Engineer: The target is the putative Se/S carrier protein-like domain-containing protein from Clostridia.

Target sequence: MLDKEFYVLAFDSTHYAINTEKKLKEHLKIETIPTPREISTSCGLSIKFGVELLDKVMELVKEDLNNMKLYRIVREGIKKNVYPMSI

Starting nanobody, numbered sequentially along its chain: QVQLQESGGGLVQAGGSLRLSCAASGRSFGLDRMGWFRQAPGKEREFVAAINTVVGKPKYVDSVKGRFTISRDNSKNTVYLEMNSLKPEDTAVYYCGAVDSGSSPLTSASDADYWGQGTQVTVSS

Computed backbone of the complex, before any changes:
Amino acid sequence: MLDKEFYVLAFDSTHYAINTEKKLKEHLKIETIPTPREISTSCGLSIKFGVELLDKVMELVKEDLNNMKLYRIVREGIKKNVYPMSI
Amino acid sequence: QVQLQESGGGLVQAGGSLRLSCAASGRSFGLDRMGWFRQAPGKEREFVAAINTVVGKPKYVDSVKGRFTISRDNSKNTVYLEMNSLKPEDTAVYYCGAVDSGSSPLTSASDADYWGQGTQVTVSS
Repeated sequence: MLDKEFYVLAFDSTHYAINTEKKLKEHLKIETIPTPREISTSCGLSIKFGVELLDKVMELVKEDLNNMKLYRIVREGIKKNVYPMSI
Repeated sequence: QVQLQESGGGLVQAGGSLRLSCAASGRSFGLDRMGWFRQAPGKEREFVAAINTVVGKPKYVDSVKGRFTISRDNSKNTVYLEMNSLKPEDTAVYYCGAVDSGSSPLTSASDADYWGQGTQVTVSS
């Protein structure tokens, strides 16, 4: 069963993706995934996390926001919506 | 489709405190900016405070800096305005406003895509 709603952090550099993953894994349950096709970044690695974790994730990455983009993905039946979030 | 419900208004003596809440419901995911405006009788609705709900970065009108604090709890889709050291000139109807993802900043009343019904704050001397 696919998650109905989650966030994705996307990166233009594998370096930023890996460093962010290391920082977040120390504190939170996150998942490294292939970057969804709907997201146009040059790095093929992204970080998926549950909606309940948004505040904790953003606090942990607040010093590195310029190196990432945040998206909210919402599944409604067979429809998948990707919302860019302002950071 | 998006509903904003304010609460926490009331009557308070000068120097007192109130905490306003604004809960978002309906299709509320993706609201990037939420904030507070106020309208005193005979005046235009003026900006008070706004917050980028994703990162928690606040903005305030100068007249409330140091006295009011805006915050958010995304687990409840709720934004708060903690109002301290209240003055009679803070008396107004306080409105919660919100902007969809990718929309303009919430620094003018014309920026808001959604509004609540308002909650009265009255500060007596």

Analyst: All structures and binding outcomes here are computed predictions, with nothing measured in an assay.

Engineer: What comes of glutamate in place of Gly30 and methionine in place of Asp32, in the binder's CDR1?

Analyst: The variant is far inferior by the score. Asp32 originally hydrogen-bonds to target Ser86, a bond methionine is poorly suited to make, but no reliable pose emerges to confirm that explanation.

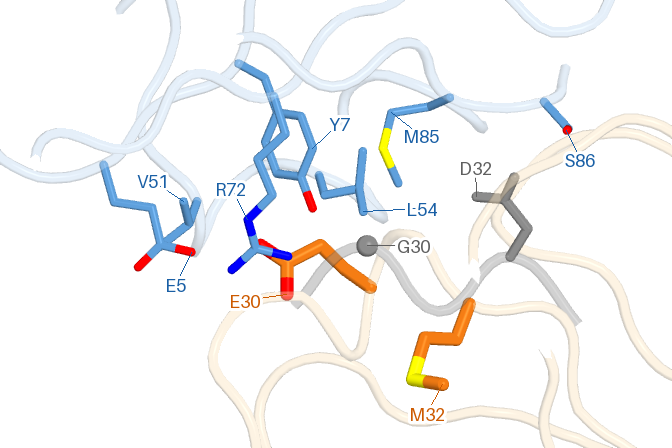
Methionine in place of Asp32 and glutamate in place of Gly30 are overlaid on the earlier pose near target Arg72 and Ser86, with old side chains gray, new ones orange and target residues blue. Throughout, dashed lines are the polar contacts of just the one model drawn; the description keeps to bonds found in a majority of the models.

Engineer: And lysine in place of Gly30, with tyrosine in place of Val54 in CDR2?

Analyst: Far inferior to the parent. Val54 nestles against target Met58, Met85 and Ile87, where tyrosine may be too bulky, though the variant's placement is uncertain.

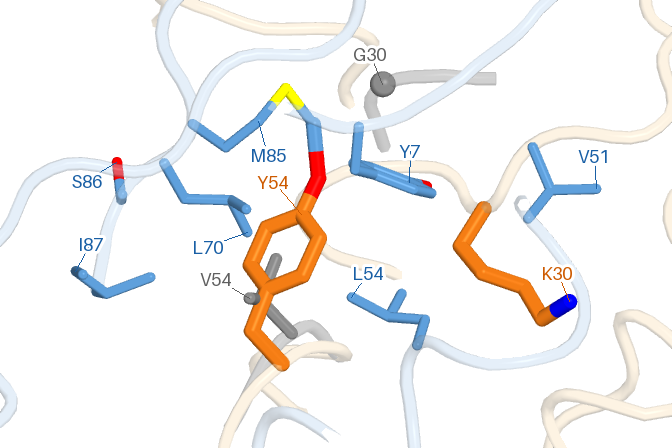
Tyrosine in place of Val54 and lysine in place of Gly30 appear with target Leu54, Met85 and Ile87.

Engineer: What about glycine in place of Arg33 in CDR1 and tyrosine in place of Ser101 in CDR3?

Analyst: That step is inferior. In the parent, Arg33 grazes target Ser86 and Ser101 hydrogen-bonds to the backbone of target Pro84. The new contacts cannot be assigned with confidence.

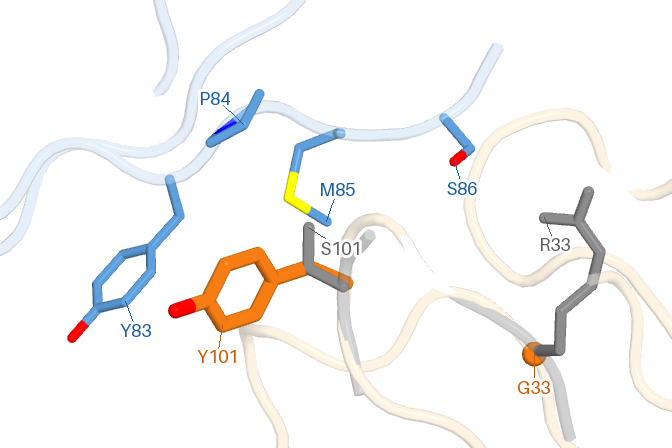
Tyrosine in place of Ser101 and glycine in place of Arg33 are shown with target Pro84 and Ser86.

Engineer: Asparagine in place of Asp32, and proline in place of Ser103 in CDR3?

Analyst: This is superior by the score and becomes the parent. Asn32 lies against target Met85 and Ser86 and hydrogen-bonds to the latter's backbone, which may suit a neutral amide. Pro103 only brushes Ser86 but could steady its loop, as binder Gly102 gains a backbone hydrogen bond with target Pro84 and Ser101 meets target Tyr83. Binder Phe29 loses its packing.

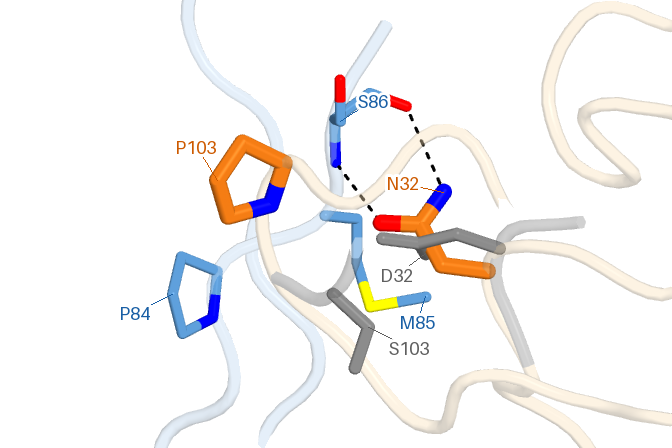
Asparagine in place of Asp32 and proline in place of Ser103 appear beside target Pro84, Met85 and Ser86.

Engineer: How about aspartate in place of Leu31 in CDR1, with leucine in place of Asn52 and methionine in place of Val55 in CDR2?

Analyst: The result is inferior. The pose shifts, Asp31 sits near the similarly charged target Asp55, and binder positions 32 and 52 lose their bonds to the target's Ser86 backbone. That probably outweighs Met55 reaching target Met58 and Leu65.

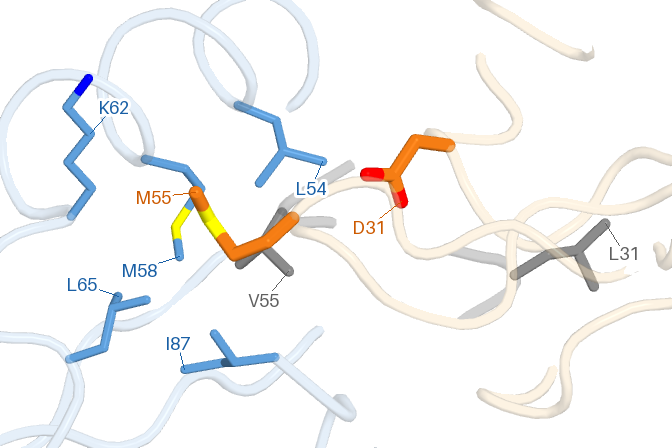
Methionine in place of Val55 and aspartate in place of Leu31 are drawn with target Leu54, Met58 and Leu65.

Engineer: Leucine in place of both Phe29 and Ser101, plus histidine in place of Gly102?

Analyst: By the score, far inferior. Both leucines keep the existing contacts, but His102 loses the backbone bond with target Pro84. The loop may need glycine's small size or flexibility there.

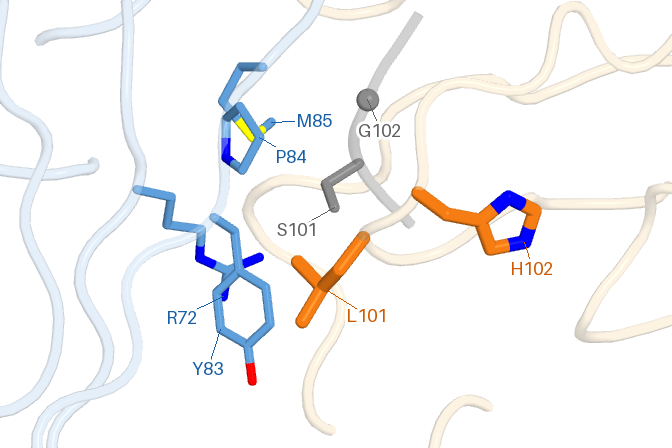
Leucine in place of Ser101 and histidine in place of Gly102 appear with target Tyr83 and Pro84.

Engineer: Isoleucine in place of Asn32, glutamate in place of Asn52 and valine in place of Pro103?

Analyst: This comes out far inferior. Both amides that bond to the target's Ser86 backbone are gone, a plausible cause, although there is no dependable pose.

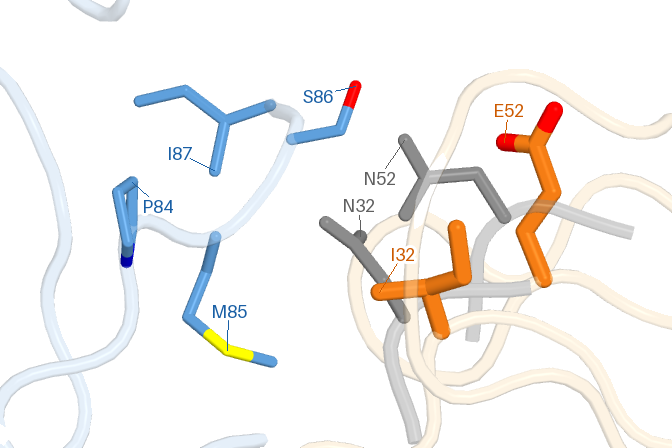
Isoleucine in place of Asn32 and glutamate in place of Asn52 are shown with target Met85 and Ser86.

Engineer: What follows from isoleucine in place of Val55 and valine in place of Ser101?

Analyst: An inferior design. The two still rest on target Ile87 and Tyr83 respectively, and binder Phe29 regains its packing. However, Gly102 loses its bond with target Pro84, which may matter more.

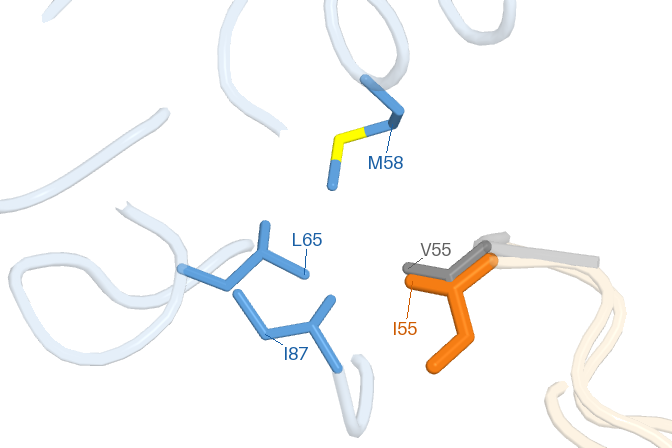
Isoleucine in place of Val55 appears with target Met58, Leu65 and Ile87.

Engineer: Proline in place of both Gly30 and Ser101, with lysine in place of Asn32?

Analyst: Inferior by the score. Pro30 adds contact with target Leu54 and Pro101 stays on target Tyr83. Lys32 bonds to the target backbone at Pro84 instead of Ser86, while Gly102 loses its own Pro84 bond, apparently a poor trade.

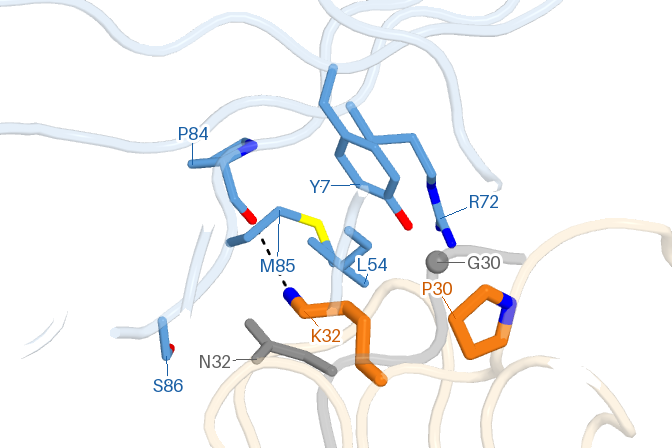
Lysine in place of Asn32 and proline in place of Gly30 are drawn with target Leu54, Pro84 and Ser86.

Engineer: Arginine in place of Ser28 in CDR1, and asparagine in place of Asp100 in CDR3?

Analyst: The score is about level, so the parent stays. Neither new residue holds a lasting contact. Salt bridges disappear between binder Asp100 and target Arg72, and between the binder's own framework Arg72 and target Asp55. Phe29 settling on target Val74 and Tyr83 may compensate.

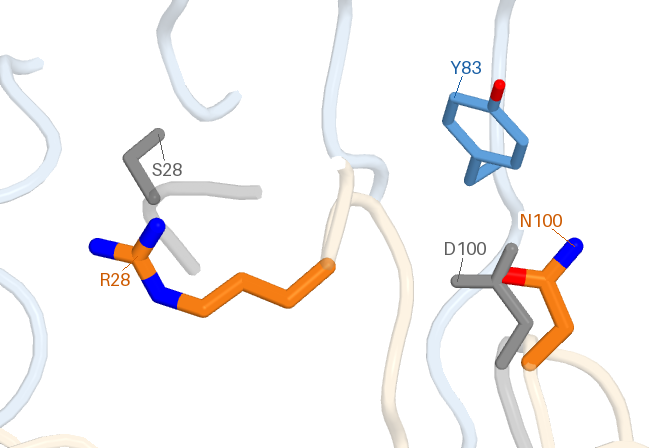
Arginine in place of Ser28 and asparagine in place of Asp100 appear with target Tyr83, the old binder overlaid on the new pose.

Engineer: And glutamate in place of Gly30 with valine in place of Gly102?

Analyst: That pair is far inferior. The parent's glycines make backbone hydrogen bonds to target Arg72 and Pro84. Side chains might disturb these, but the variant cannot be placed reliably.

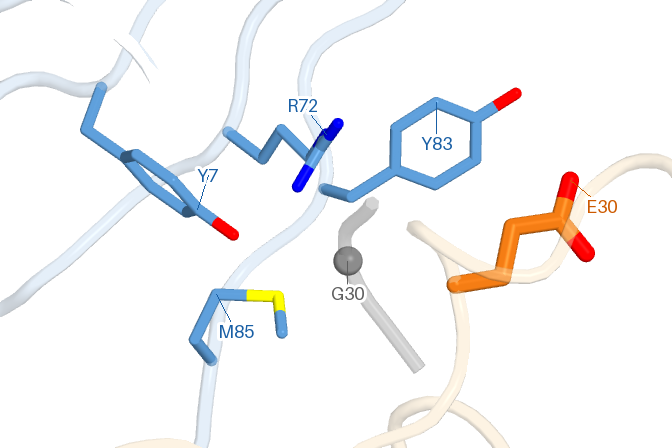
Glutamate in place of Gly30 is shown with target Tyr7, Arg72 and Met85.

Engineer: Leucine in place of both Asn32 and Ser101?

Analyst: Also far inferior. Leucine's side chain cannot reproduce Asn32's hydrogen bond to target Ser86, though without a trustworthy pose the cause remains open.

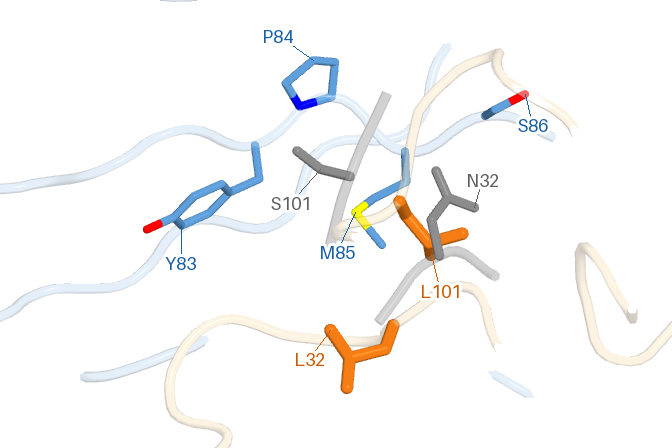
Leucines in place of Ser101 and Asn32 are overlaid on the earlier pose beside target Tyr83 and Ser86.

Engineer: What about tyrosine in place of Phe29 in CDR1 and arginine in place of Lys57 in CDR2?

Analyst: The step is superior, and both replacements carry forward. Phe29 made a backbone hydrogen bond to target Arg72, whereas Tyr29 leans on target Glu5, perhaps a better neighbor for a more polar ring. Arg57 skims target Leu65 and Ile87, where lysine had no stable contact. Either replacement could be responsible.

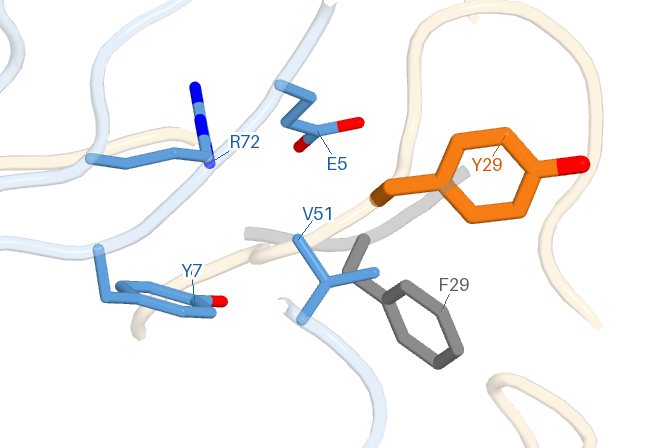
Tyrosine in place of Phe29 appears with target Glu5, Tyr7 and Arg72.

Engineer: Serine in place of Asn52, leucine in place of Asp100 and tyrosine in place of Pro103?

Analyst: Far inferior by the score. Tyr103 presses on target Ser86, but Ser52, probably too short, loses the bond to that residue's backbone. Target Arg72 loses both its salt bridge with Asp100 and its bond with Gly30.

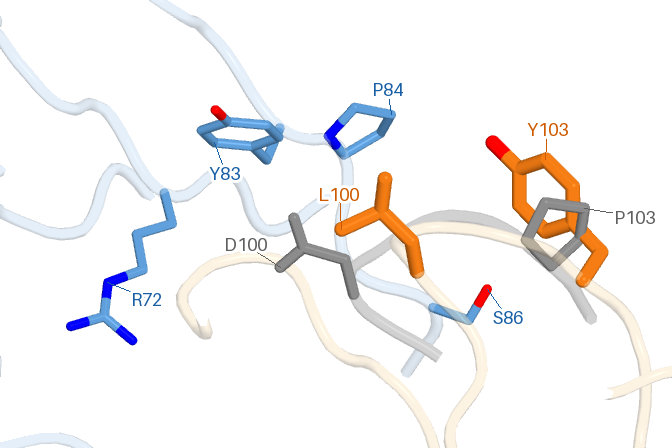
Leucine in place of Asp100 and tyrosine in place of Pro103 are drawn with target Arg72 and Ser86.

Engineer: How do glutamine in place of Asp100 and tryptophan in place of Ser101 fare?

Analyst: They are far inferior together. Trp101 covers target Arg72 as well as Tyr83, but Gln100 merely grazes target Met85. The added packing apparently cannot offset the lost salt bridge and Gly30 bond to target Arg72.

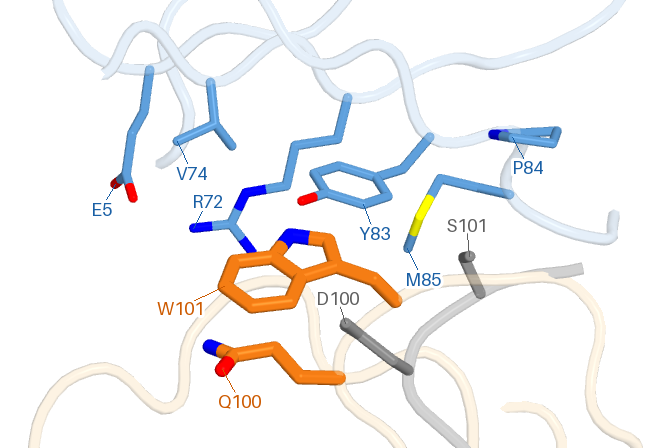
Tryptophan in place of Ser101 and glutamine in place of Asp100 appear with target Arg72, Tyr83 and Met85.

Engineer: Methionine in place of both Gly30 and Ser101, plus histidine in place of Gly102?

Analyst: Against the parent, far inferior. Both methionines touch target Tyr83, with Met30 also reaching target Val74 and Met101 target Met85. Yet backbone bonds to target Arg72 and Pro84 vanish, along with Asp100's salt bridge. Hydrophobic contact seems a poor substitute here.

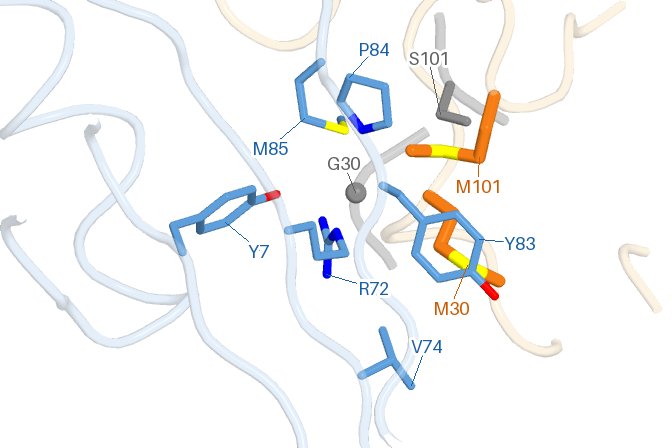
Methionines in place of Gly30 and Ser101 are shown with target Val74, Tyr83 and Met85.

Engineer: Alanine in place of Leu31 and lysine in place of Ser101?

Analyst: This variant is far inferior. Leu31's light touch on target Met85 and Ser101's contact with target Tyr83 both go. So does Gly102's bond with target Pro84, suggesting that CDR3 is displaced.

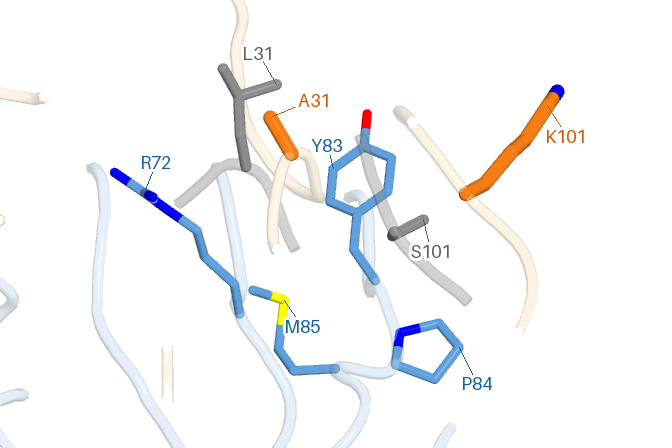
Lysine in place of Ser101 and alanine in place of Leu31 appear with target Tyr83, Pro84 and Met85.

Engineer: Arginine in place of Ser28, with proline in place of Asp100 and serine in place of Asp113 in CDR3?

Analyst: Superior by the score, making this the parent. Arg28 lies on target Tyr83, where Ser28 had no lasting contact. Pro100 gives up the salt bridge and just brushes target Met85, and Gly30 loses its bond to target Arg72. However, Asn32 and Arg33 gain hydrogen bonds to target Ser86, and Val54 gains contact with target Ile87. Position 113 holds no contact before or after. The benefit may be partly indirect, and no single replacement can claim it.

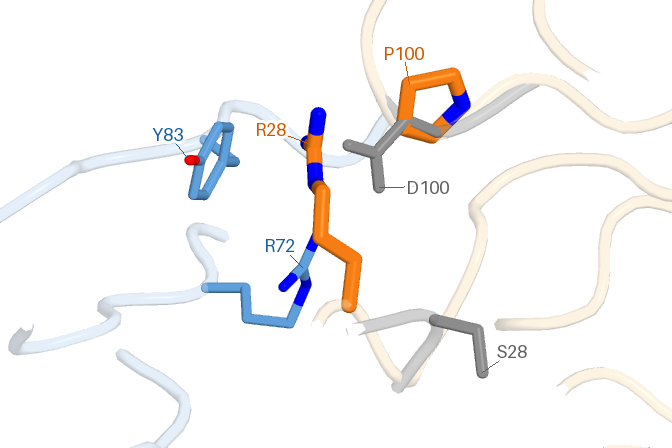
Arginine in place of Ser28 and proline in place of Asp100 are drawn with target Arg72 and Tyr83.

Engineer: What about threonine in place of Arg28, lysine in place of Arg57 and proline in place of Ser101?

Analyst: That step is far inferior. Positions 28 and 57 let go of the target, and Pro101 meets target Met85 instead of Tyr83 and Pro84. The newly gained bonds to target Ser86 disappear, probably outweighing Tyr29's added contacts with target Arg72, Val74 and Glu76.

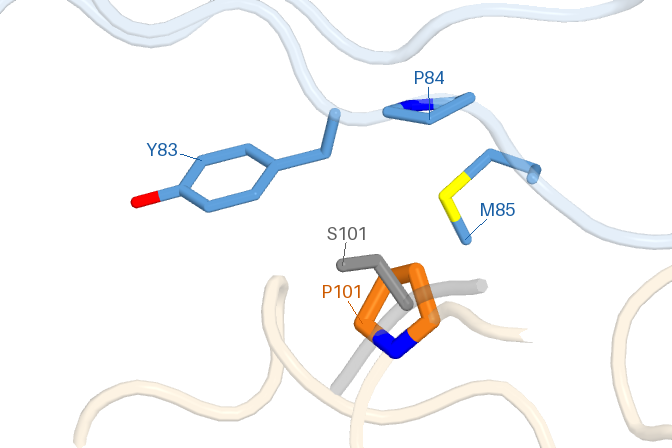
Proline in place of Ser101 appears with target Tyr83, Pro84 and Met85.

Engineer: Which design is best overall?

Analyst: The one carrying Arg28, Tyr29, Asn32, Arg57, Pro100, Pro103 and Ser113. It is far superior to the start by the score, and its interface is predicted with confidence.

Its sequence: QVQLQESGGGLVQAGGSLRLSCAASGRRYGLNRMGWFRQAPGKEREFVAAINTVVGRPKYVDSVKGRFTISRDNSKNTVYLEMNSLKPEDTAVYYCGAVPSGPSPLTSASDASYWGQGTQVTVSS

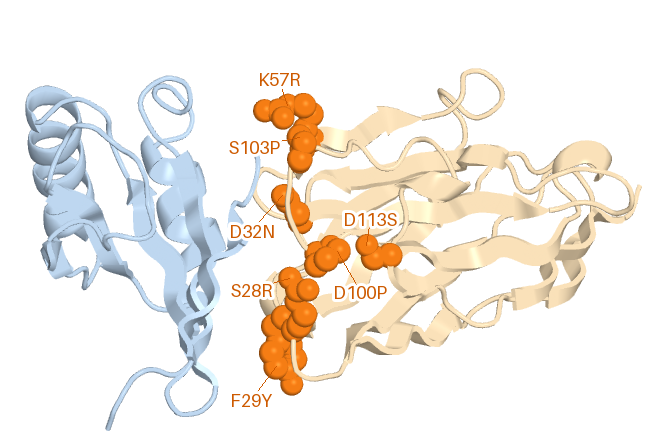
The final complex shows the target in pale blue and the binder in pale orange, with side chains that differ from the start as orange spheres.

Engineer: What does this target want from a binder?

Analyst: The predictions favor hydrogen bonds along the target's C-terminal stretch. Binder Asn32 and Asn52 offer amides to the backbone of target Ser86, Arg33 bonds to the same residue, and Gly102 pairs backbone to backbone with target Pro84.

Around those bonds, they favor compact hydrophobic side chains: Val54 against target Met58, Leu70, Met85 and Ile87, and Val55 against Ile87. Small Ser101 and long Arg28 both rest on target Tyr83, and Tyr29's backbone bonds to target Arg72. The target's acids have complementary partners, with Glu76 meeting binder Arg27, and Asp55 meeting framework Arg72 and Asn74. The Asp100 salt bridge appears dispensable.

The predictions disfavor hydrophobic side chains at binder position 32, negative charge near target Asp55, and extra packing at the expense of the bonds to target Pro84 and Ser86. Every step replacing binder Gly30, Asn52, Ser101 or Gly102 is inferior, so these look worth keeping, although none is ever replaced alone.